# Reading a Minibinder Interface, Swap by Swap

Our target is a helix-turn-helix protein from Proteinivoraceae, possibly one domain of a larger chain. We start from a 73-residue helical minibinder.

Target: MKRLRELRKEKKINQLKLAMDLNITQASISKYEMGKREPSLEVLEKLSDYFGVSTDYLIGKTNVRKNLDVKSLKEDEINLVIKYQQLTDKEKEMVQNYIDFLKENRKKKS

Starting binder: SKKQLKRVRKYKPIMKELYKKIGYSPEIQEIKEAIERLEKTLEEGEEEDEEDMEENLDWIRELLEELQRKARQ

Backbone model:
Amino acid sequence: MKRLRELRKEKKINQLKLAMDLNITQASISKYEMGKREPSLEVLEKLSDYFGVSTDYLIGKTNVRKNLDVKSLKEDEINLVIKYQQLTDKEKEMVQNYIDFLKENRKKKS
Amino acid sequence: SKKQLKRVRKYKPIMKELYKKIGYSPEIQEIKEAIERLEKTLEEGEEEDEEDMEENLDWIRELLEELQRKARQ
């Protein structure tokens, strides 16, 4: 798990410290990082909780660290996501820039 | 490595001397457990990244040095 090593380094902890905090062996952490062993579901959940990221992020299925709760989104927000997904990368950048522009103007009027 | 195993084993007598001076504390127990876990990994001789193992050893050394400083106060 290349992402496990990245998260551990970001938190500035060594493998031994992480292993002790999770009550697993340091050798297991090393093997997970090298991709020589897959963690169990229990270990994945411990790692997810420890780093505050989703299990999908840990195993590389997404680049988004936390799952979005779609049930909390309003209908217009869902429709916006659907429309946004249909855009090219360049068009997505223009939309993001315009959103940032709107937020900046609102702060100035306040 | 064989050098790294010798380093972690040298920490054991240092821990015994600190335990005599300070007595039980959560910090002493944490370092003792860290030494024991790392020694076991190094004895098994499985492939380990050299930099990662050096980080483990440096962490133990830093914890020991901090306790030694406290013991002198």
């Amino acid at each position: 798990m290349k992402r496990l090593r990245e998260l551990r380094k970001e938190k500035k902890i060594n493998q031994l410290k992480l292993a002790m905090d999770l009550n697993i062996t340091q050798a297991s952490i090393s093997k997970y990082e090298m991709g020589k062993r897959e963690p169990s579901l229990e270990v994945l959940e411990k790692l997810s909780d420890y780093f505050g990221v989703s299990t999908d992020y840990l195993i590389g299925k997404t680049n988004v660290r936390k799952n979005l709760d779609v049930k909390s989104l309003k209908e217009d927000e869902i429709n916006l996501v659907i429309k946004y997904q249909q855009l090219t990368d360049k068009e997505k950048e223009m939309v993001q820039n315009y959103i940032d522009f709107l937020k900046e103007n609102r702060k100035k009027k306040s | 490595s064989k050098k790294q195993l010798k380093r972690v084993r040298k920490y054991k007598p240092i821990m015994k001397e600190l335990y005599k001076k300070i007595g039980y504390s959560p910090e002493i127990q944490e370092i003792k457990e860290a030494i024991e876990r790392l020694e076991k990994t190094l004895e098994e001789g499985e492939e380990e990244d050299e930099e990662d193992m050096e980080e483990n050893l440096d962490w133990i050394r830093e914890l020991l040095e901090e306790l030694q400083r406290k013991a002198r106060q």

Binder helices 2 and 3 lie against the target's Leu16 and Met20. Acidic residues on helix 3 pair with target Arg5, Arg8 and Lys9, while the connecting loop reaches target Lys31 and Lys36.

All structures, and all gains or losses in binding, are computed rather than measured. Each mutant is compared with the baseline, the best design so far. Swaps are always in the binder.

## 1. Ala34Met + Asp49Ser + Glu55Ser + Trp59Phe

Ala34 rests on target Met20, and Asp49 grazes target Met34. Glu55 pairs with the target's Arg8 and Lys9, while Trp59 covers its Asn14, Leu16, Lys17 and Met20.

If we introduce these swaps, we see looser predicted binding. The new methionine adds target Leu16 and Phe59 keeps the tryptophan's partners, but Ser55 forms no salt bridges, a plausible cost.

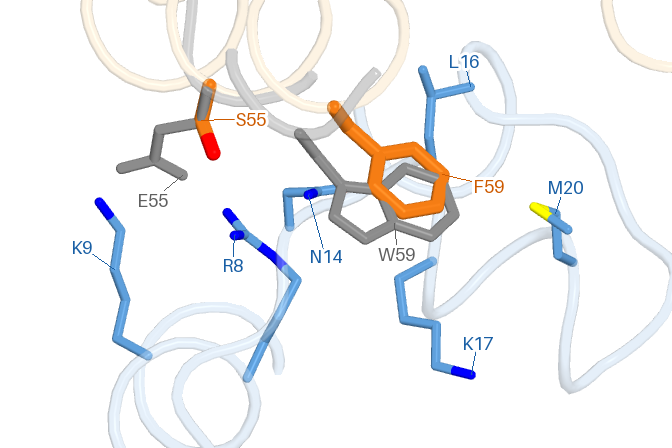
Trp59Phe and Glu55Ser near target Arg8, Lys9 and Leu16, with old side chains gray, new ones orange and target residues blue. Throughout, dashed lines are the polar contacts of just the one model drawn; the text counts only contacts that most of the models share.

## 2. Glu33Leu + Arg37Lys + Glu48Arg + Glu55Asp

Binder Glu33 and Arg37 lean on target Met20, and Arg37 hydrogen-bonds to target Asn23 and the Ile24 backbone. Glu48 bonds to target Gln26 and Ser30; Glu55 holds its salt bridges.

When introduced, this set severely impairs predicted binding. No reliable complex emerges, and we cannot single out one swap.

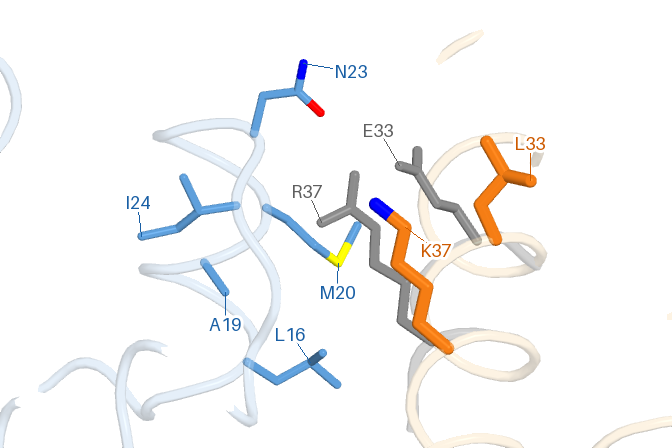
Arg37Lys and Glu33Leu laid onto the baseline pose, near target Met20, Asn23 and Ile24.

## 3. Arg37Tyr

Now Arg37, with its packing and hydrogen bonds, changes alone.

Built from the baseline, this mutant is predicted to be much the weaker binder. Its placement is uncertain; a rigid ring probably fits poorly where a flexible chain lay.

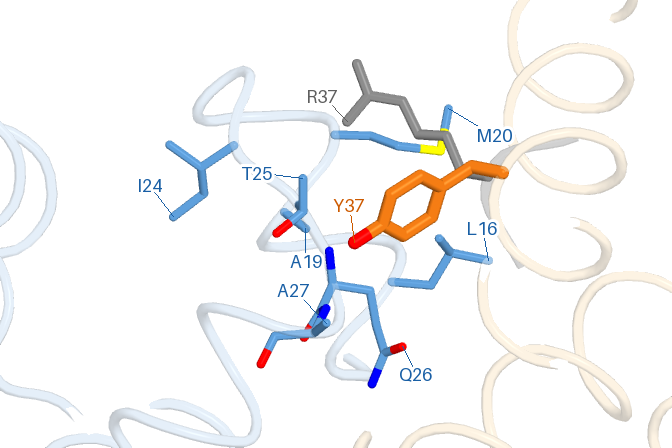
Arg37Tyr laid onto the baseline pose, near target Leu16, Ala19 and Met20.

## 4. Glu48Asp + Asp49Asn + Asp52Glu + Met53Leu

Asp52 bridges to target Arg5, Arg8 and Lys9 and hydrogen-bonds to target Gln15. Glu48 bonds to target Gln26 and Ser30; Asp49 and Met53 make only glancing contact.

As for these swaps, the binder is expected to bind worse. Glu52 loses the Lys9 bridge and Gln15 hydrogen bond, and the other three make no lasting contact. Preserving charge apparently does not preserve fit.

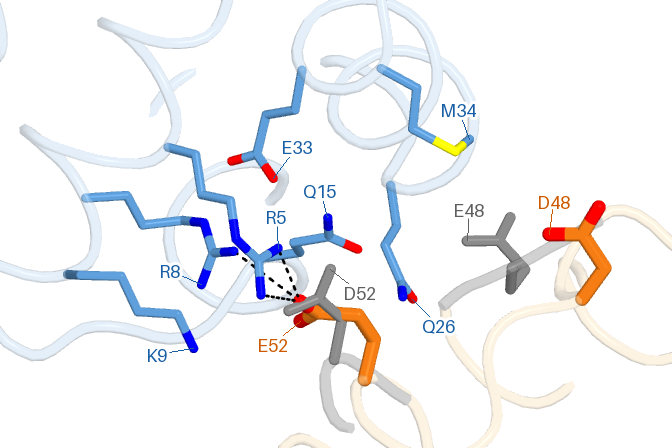
Asp52Glu and Glu48Asp near target Arg5, Arg8, Gln15 and Gln26.

## 5. Asn56Met

Asn56 hydrogen-bonds to the backbone of target Gln15 and Leu16 and lies against Leu16.

If we introduce methionine, the model shows tighter binding. Met56 packs against target Asn14, Gln15, Leu16 and Gln26, and this broader contact seems to outweigh the lost hydrogen bonds. The mutant becomes the baseline.

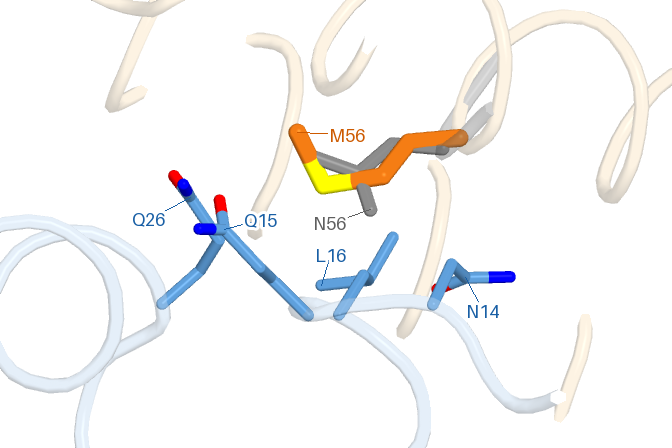
Asn56Met among target Asn14, Gln15, Leu16 and Gln26.

## 6. Glu46Gln

Glu46, in the loop, forms a salt bridge with target Lys31.

In this binder, the swap has essentially no effect on predicted binding. Gln46 merely brushes target Ala27, so the bridge seems dispensable. We keep the baseline, with Glu46.

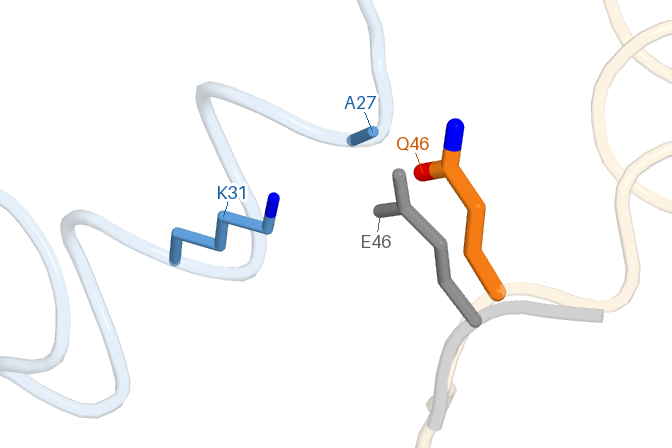
Glu46Gln near target Ala27 and Lys31.

## 7. Glu46Met + Glu48Leu + Met56Glu + Ile60Met

Glu46 and Glu48 supply polar loop contacts, Met56 sits against target residues 14–16 and Gln26, and Ile60 skims target Leu16.

Made from the baseline, this mutant is by far the weaker binder in the prediction, with no dependable pose. Burying a charge at 56 is one possible cause.

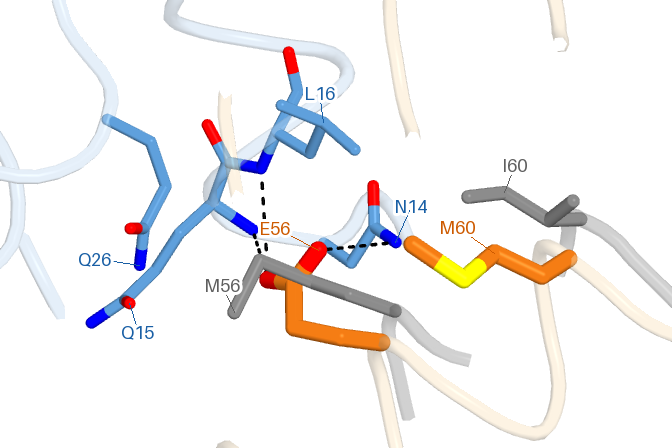
Met56Glu and Ile60Met near target Asn14, Gln15, Leu16 and Gln26.

## 8. Arg37Ile + Glu46Asn + Glu48Arg + Glu55Met

Arg37 now touches both Leu16 and Met20 of the target. The three glutamates reach its Lys31, Gln26, Ser30, Arg8 and Lys9.

As for this combination, modelled binding ends up far worse, and the complex is poorly defined. Removing so many polar contacts together may be too costly.

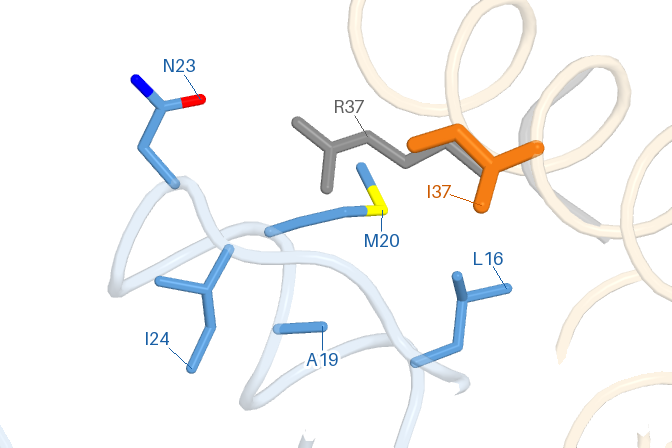
Arg37Ile laid onto the baseline pose, near target Leu16, Met20 and Asn23.

## 9. Glu30Tyr

Glu30, on helix 2, pairs with target Lys17.

If we introduce tyrosine, we get tighter predicted binding. The ring settles on target Met20, and covering that nonpolar side chain is probably worth more than the salt bridge. Tyr30 joins the baseline.

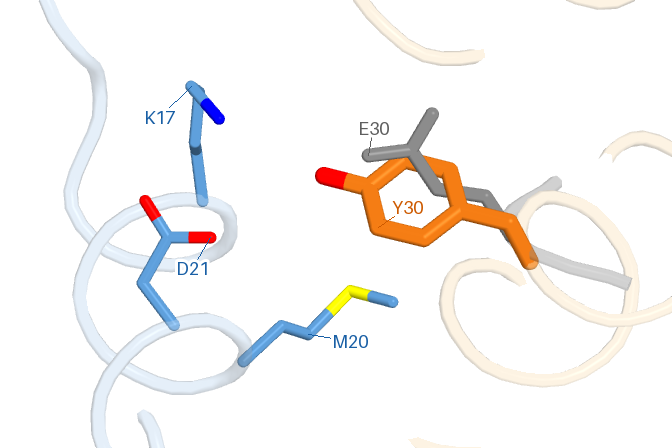
Glu30Tyr near target Lys17, Met20 and Asp21.

## 10. Pro13Lys + Arg37Met + Glu48Val + Gln68Asp

Pro13 and Gln68 make no stable target contact. Arg37 and Glu48 hold their hydrogen bonds, with Arg37 also resting on target Leu16 and Met20.

Once introduced, these swaps improve computed binding, and all four carry forward. Met37 spreads over target Leu16, Ala19, Met20, Thr25 and Gln26. Val48 only grazes Gln26, while Lys13 and Asp68 stay clear. The wider packing at 37 is a likely contributor, though no mutant isolates it.

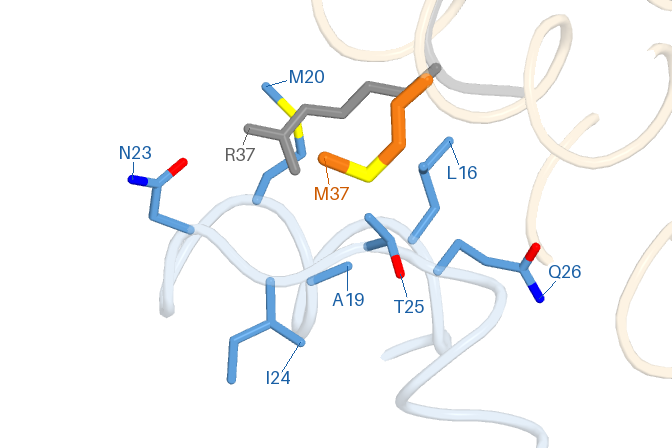
Arg37Met near target Leu16, Ala19, Met20, Thr25 and Gln26.

## 11. Met37Ser + Val48Thr + Glu55Leu + Trp59Ser

Met37 and Trp59 flank target Leu16, Val48 skims target Gln26, and Glu55 pairs with target Arg8 and Lys9.

Derived from the new baseline, this mutant is a much weaker predicted binder and finds no convincing position. Two small serines presumably remove much of the packing surface.

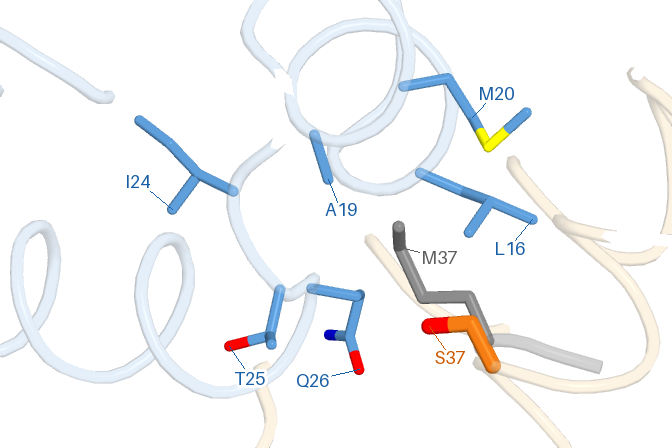
Met37Ser laid onto the baseline pose, near target Leu16, Ala19 and Met20.

## 12. Asp52Trp

Asp52 pairs with target Arg5 and Arg8 and bonds to target Gln15, despite the like charge of target Glu33 nearby.

With tryptophan here, the binder is expected to bind far worse. No trustworthy pose remains, probably because a bulky, neutral ring crowds the site and cannot pair with arginines.

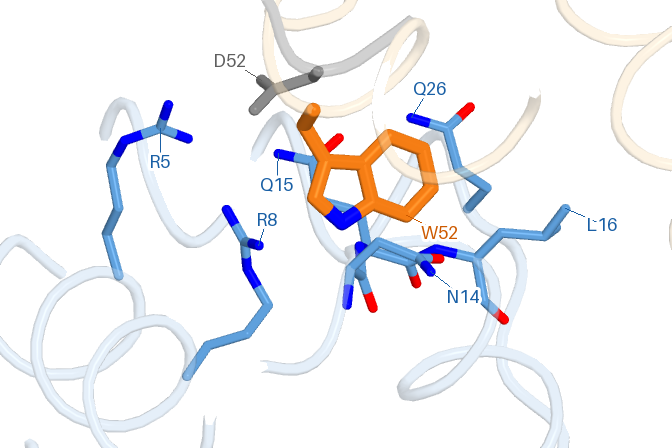
Asp52Trp laid onto the baseline pose, near target Arg5, Arg8 and Gln15.

## 13. Leu38Pro

Leu38, within helix 2, lies against target Leu16.

If we introduce proline, predicted binding loosens. Pro38 still touches Leu16, so the contacts do not explain the loss. Proline lacks a backbone NH and may strain the helix.

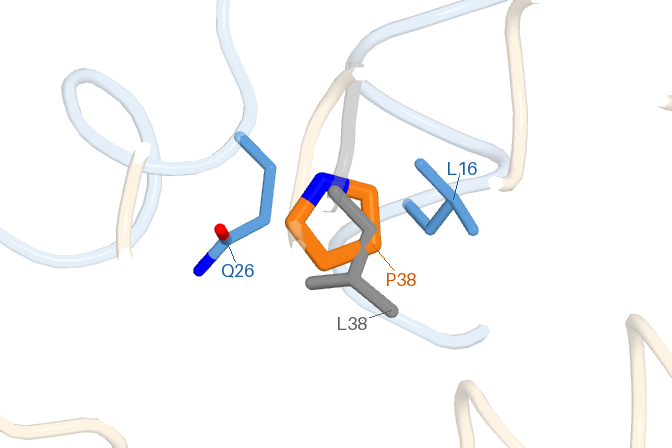
Leu38Pro near target Leu16 and Gln26.

## 14. Met37Leu + Leu38Asn + Glu51Tyr + Glu55Ala

Met37 and Leu38 cover target Leu16. Glu51 pairs with target Lys9, and Glu55 with both Arg8 and Lys9.

When brought in together, these swaps sharply impair modelled binding, leaving the pose unresolved. Packing and charge pairing both change, so either could be responsible.

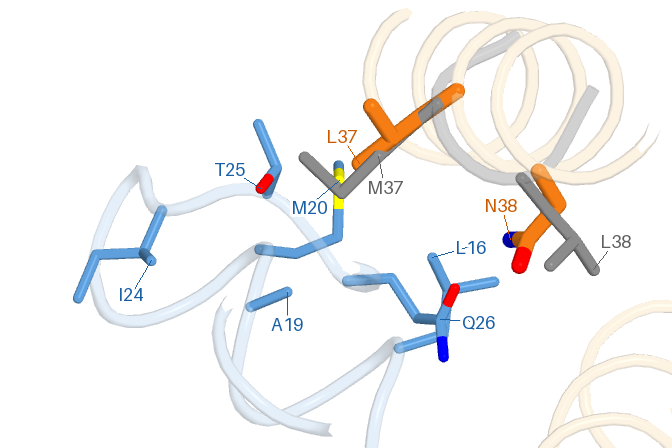
Met37Leu and Leu38Asn laid onto the baseline pose, near target Leu16, Ala19 and Met20.

## 15. Met56Arg

Met56 nestles against target Asn14, Gln15, Leu16 and Gln26.

Built on the baseline, the arginine mutant is computed to bind far more weakly, without a credible pose. Together with the earlier set containing Glu56, this suggests the site dislikes either charge.

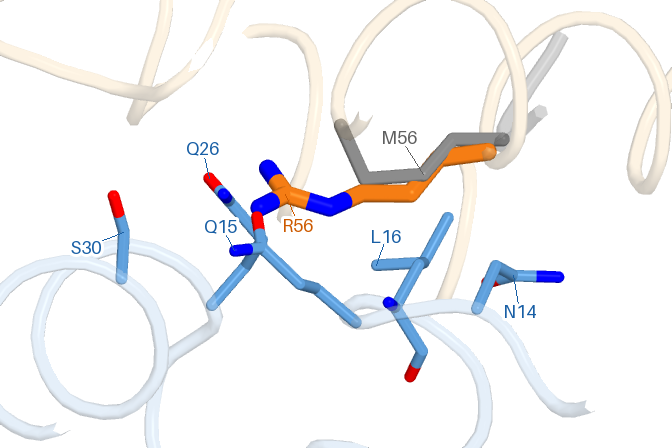
Met56Arg laid onto the baseline pose, near target Gln15, Leu16 and Gln26.

## 16. Glu55His

Glu55 forms salt bridges with target Arg8 and Lys9.

As for histidine, the binder ends up with worse predicted binding. His55 only brushes target Asn14, and binder Glu51 also loses its bridge to Lys9. This basic patch appears to need an acidic partner.

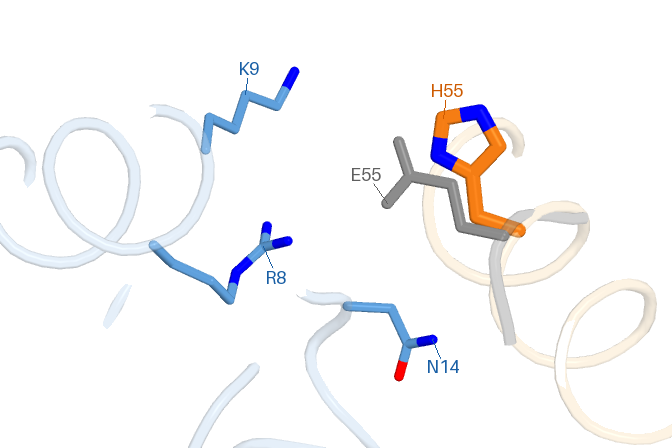
Glu55His near target Arg8, Lys9 and Asn14.

## What this target wants

The best design is mutant 10, carrying Pro13Lys + Glu30Tyr + Arg37Met + Glu48Val + Asn56Met + Gln68Asp. It has a confidently modelled interface and is predicted to bind far better than the start.

Final binder: SKKQLKRVRKYKKIMKELYKKIGYSPEIQYIKEAIEMLEKTLEEGEEVDEEDMEEMLDWIRELLEELDRKARQ

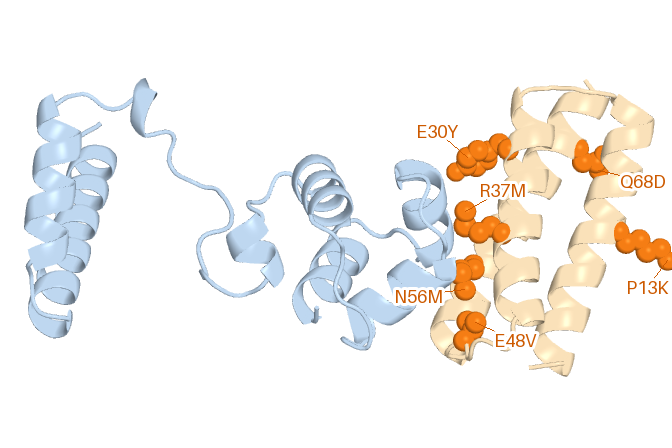
The final complex, with the target pale blue, the binder pale orange and side chains that differ from the start as orange spheres.

The predictions favor nonpolar cover over the target's Leu16 and Met20. In the binder, that means an aromatic ring at 30 and flexible, uncharged methionines at 37 and 56, supported by Ala34, Leu38, Trp59 and Ile60. They also favor acids facing target Arg5, Arg8 and Lys9, especially binder Asp52 and Glu55, with Glu51 alongside. The loop's charge at 46 appears optional.

They disfavor bulky rings at binder positions 37 and 52, charge at 56, proline at 38 and loss of the acid at 55.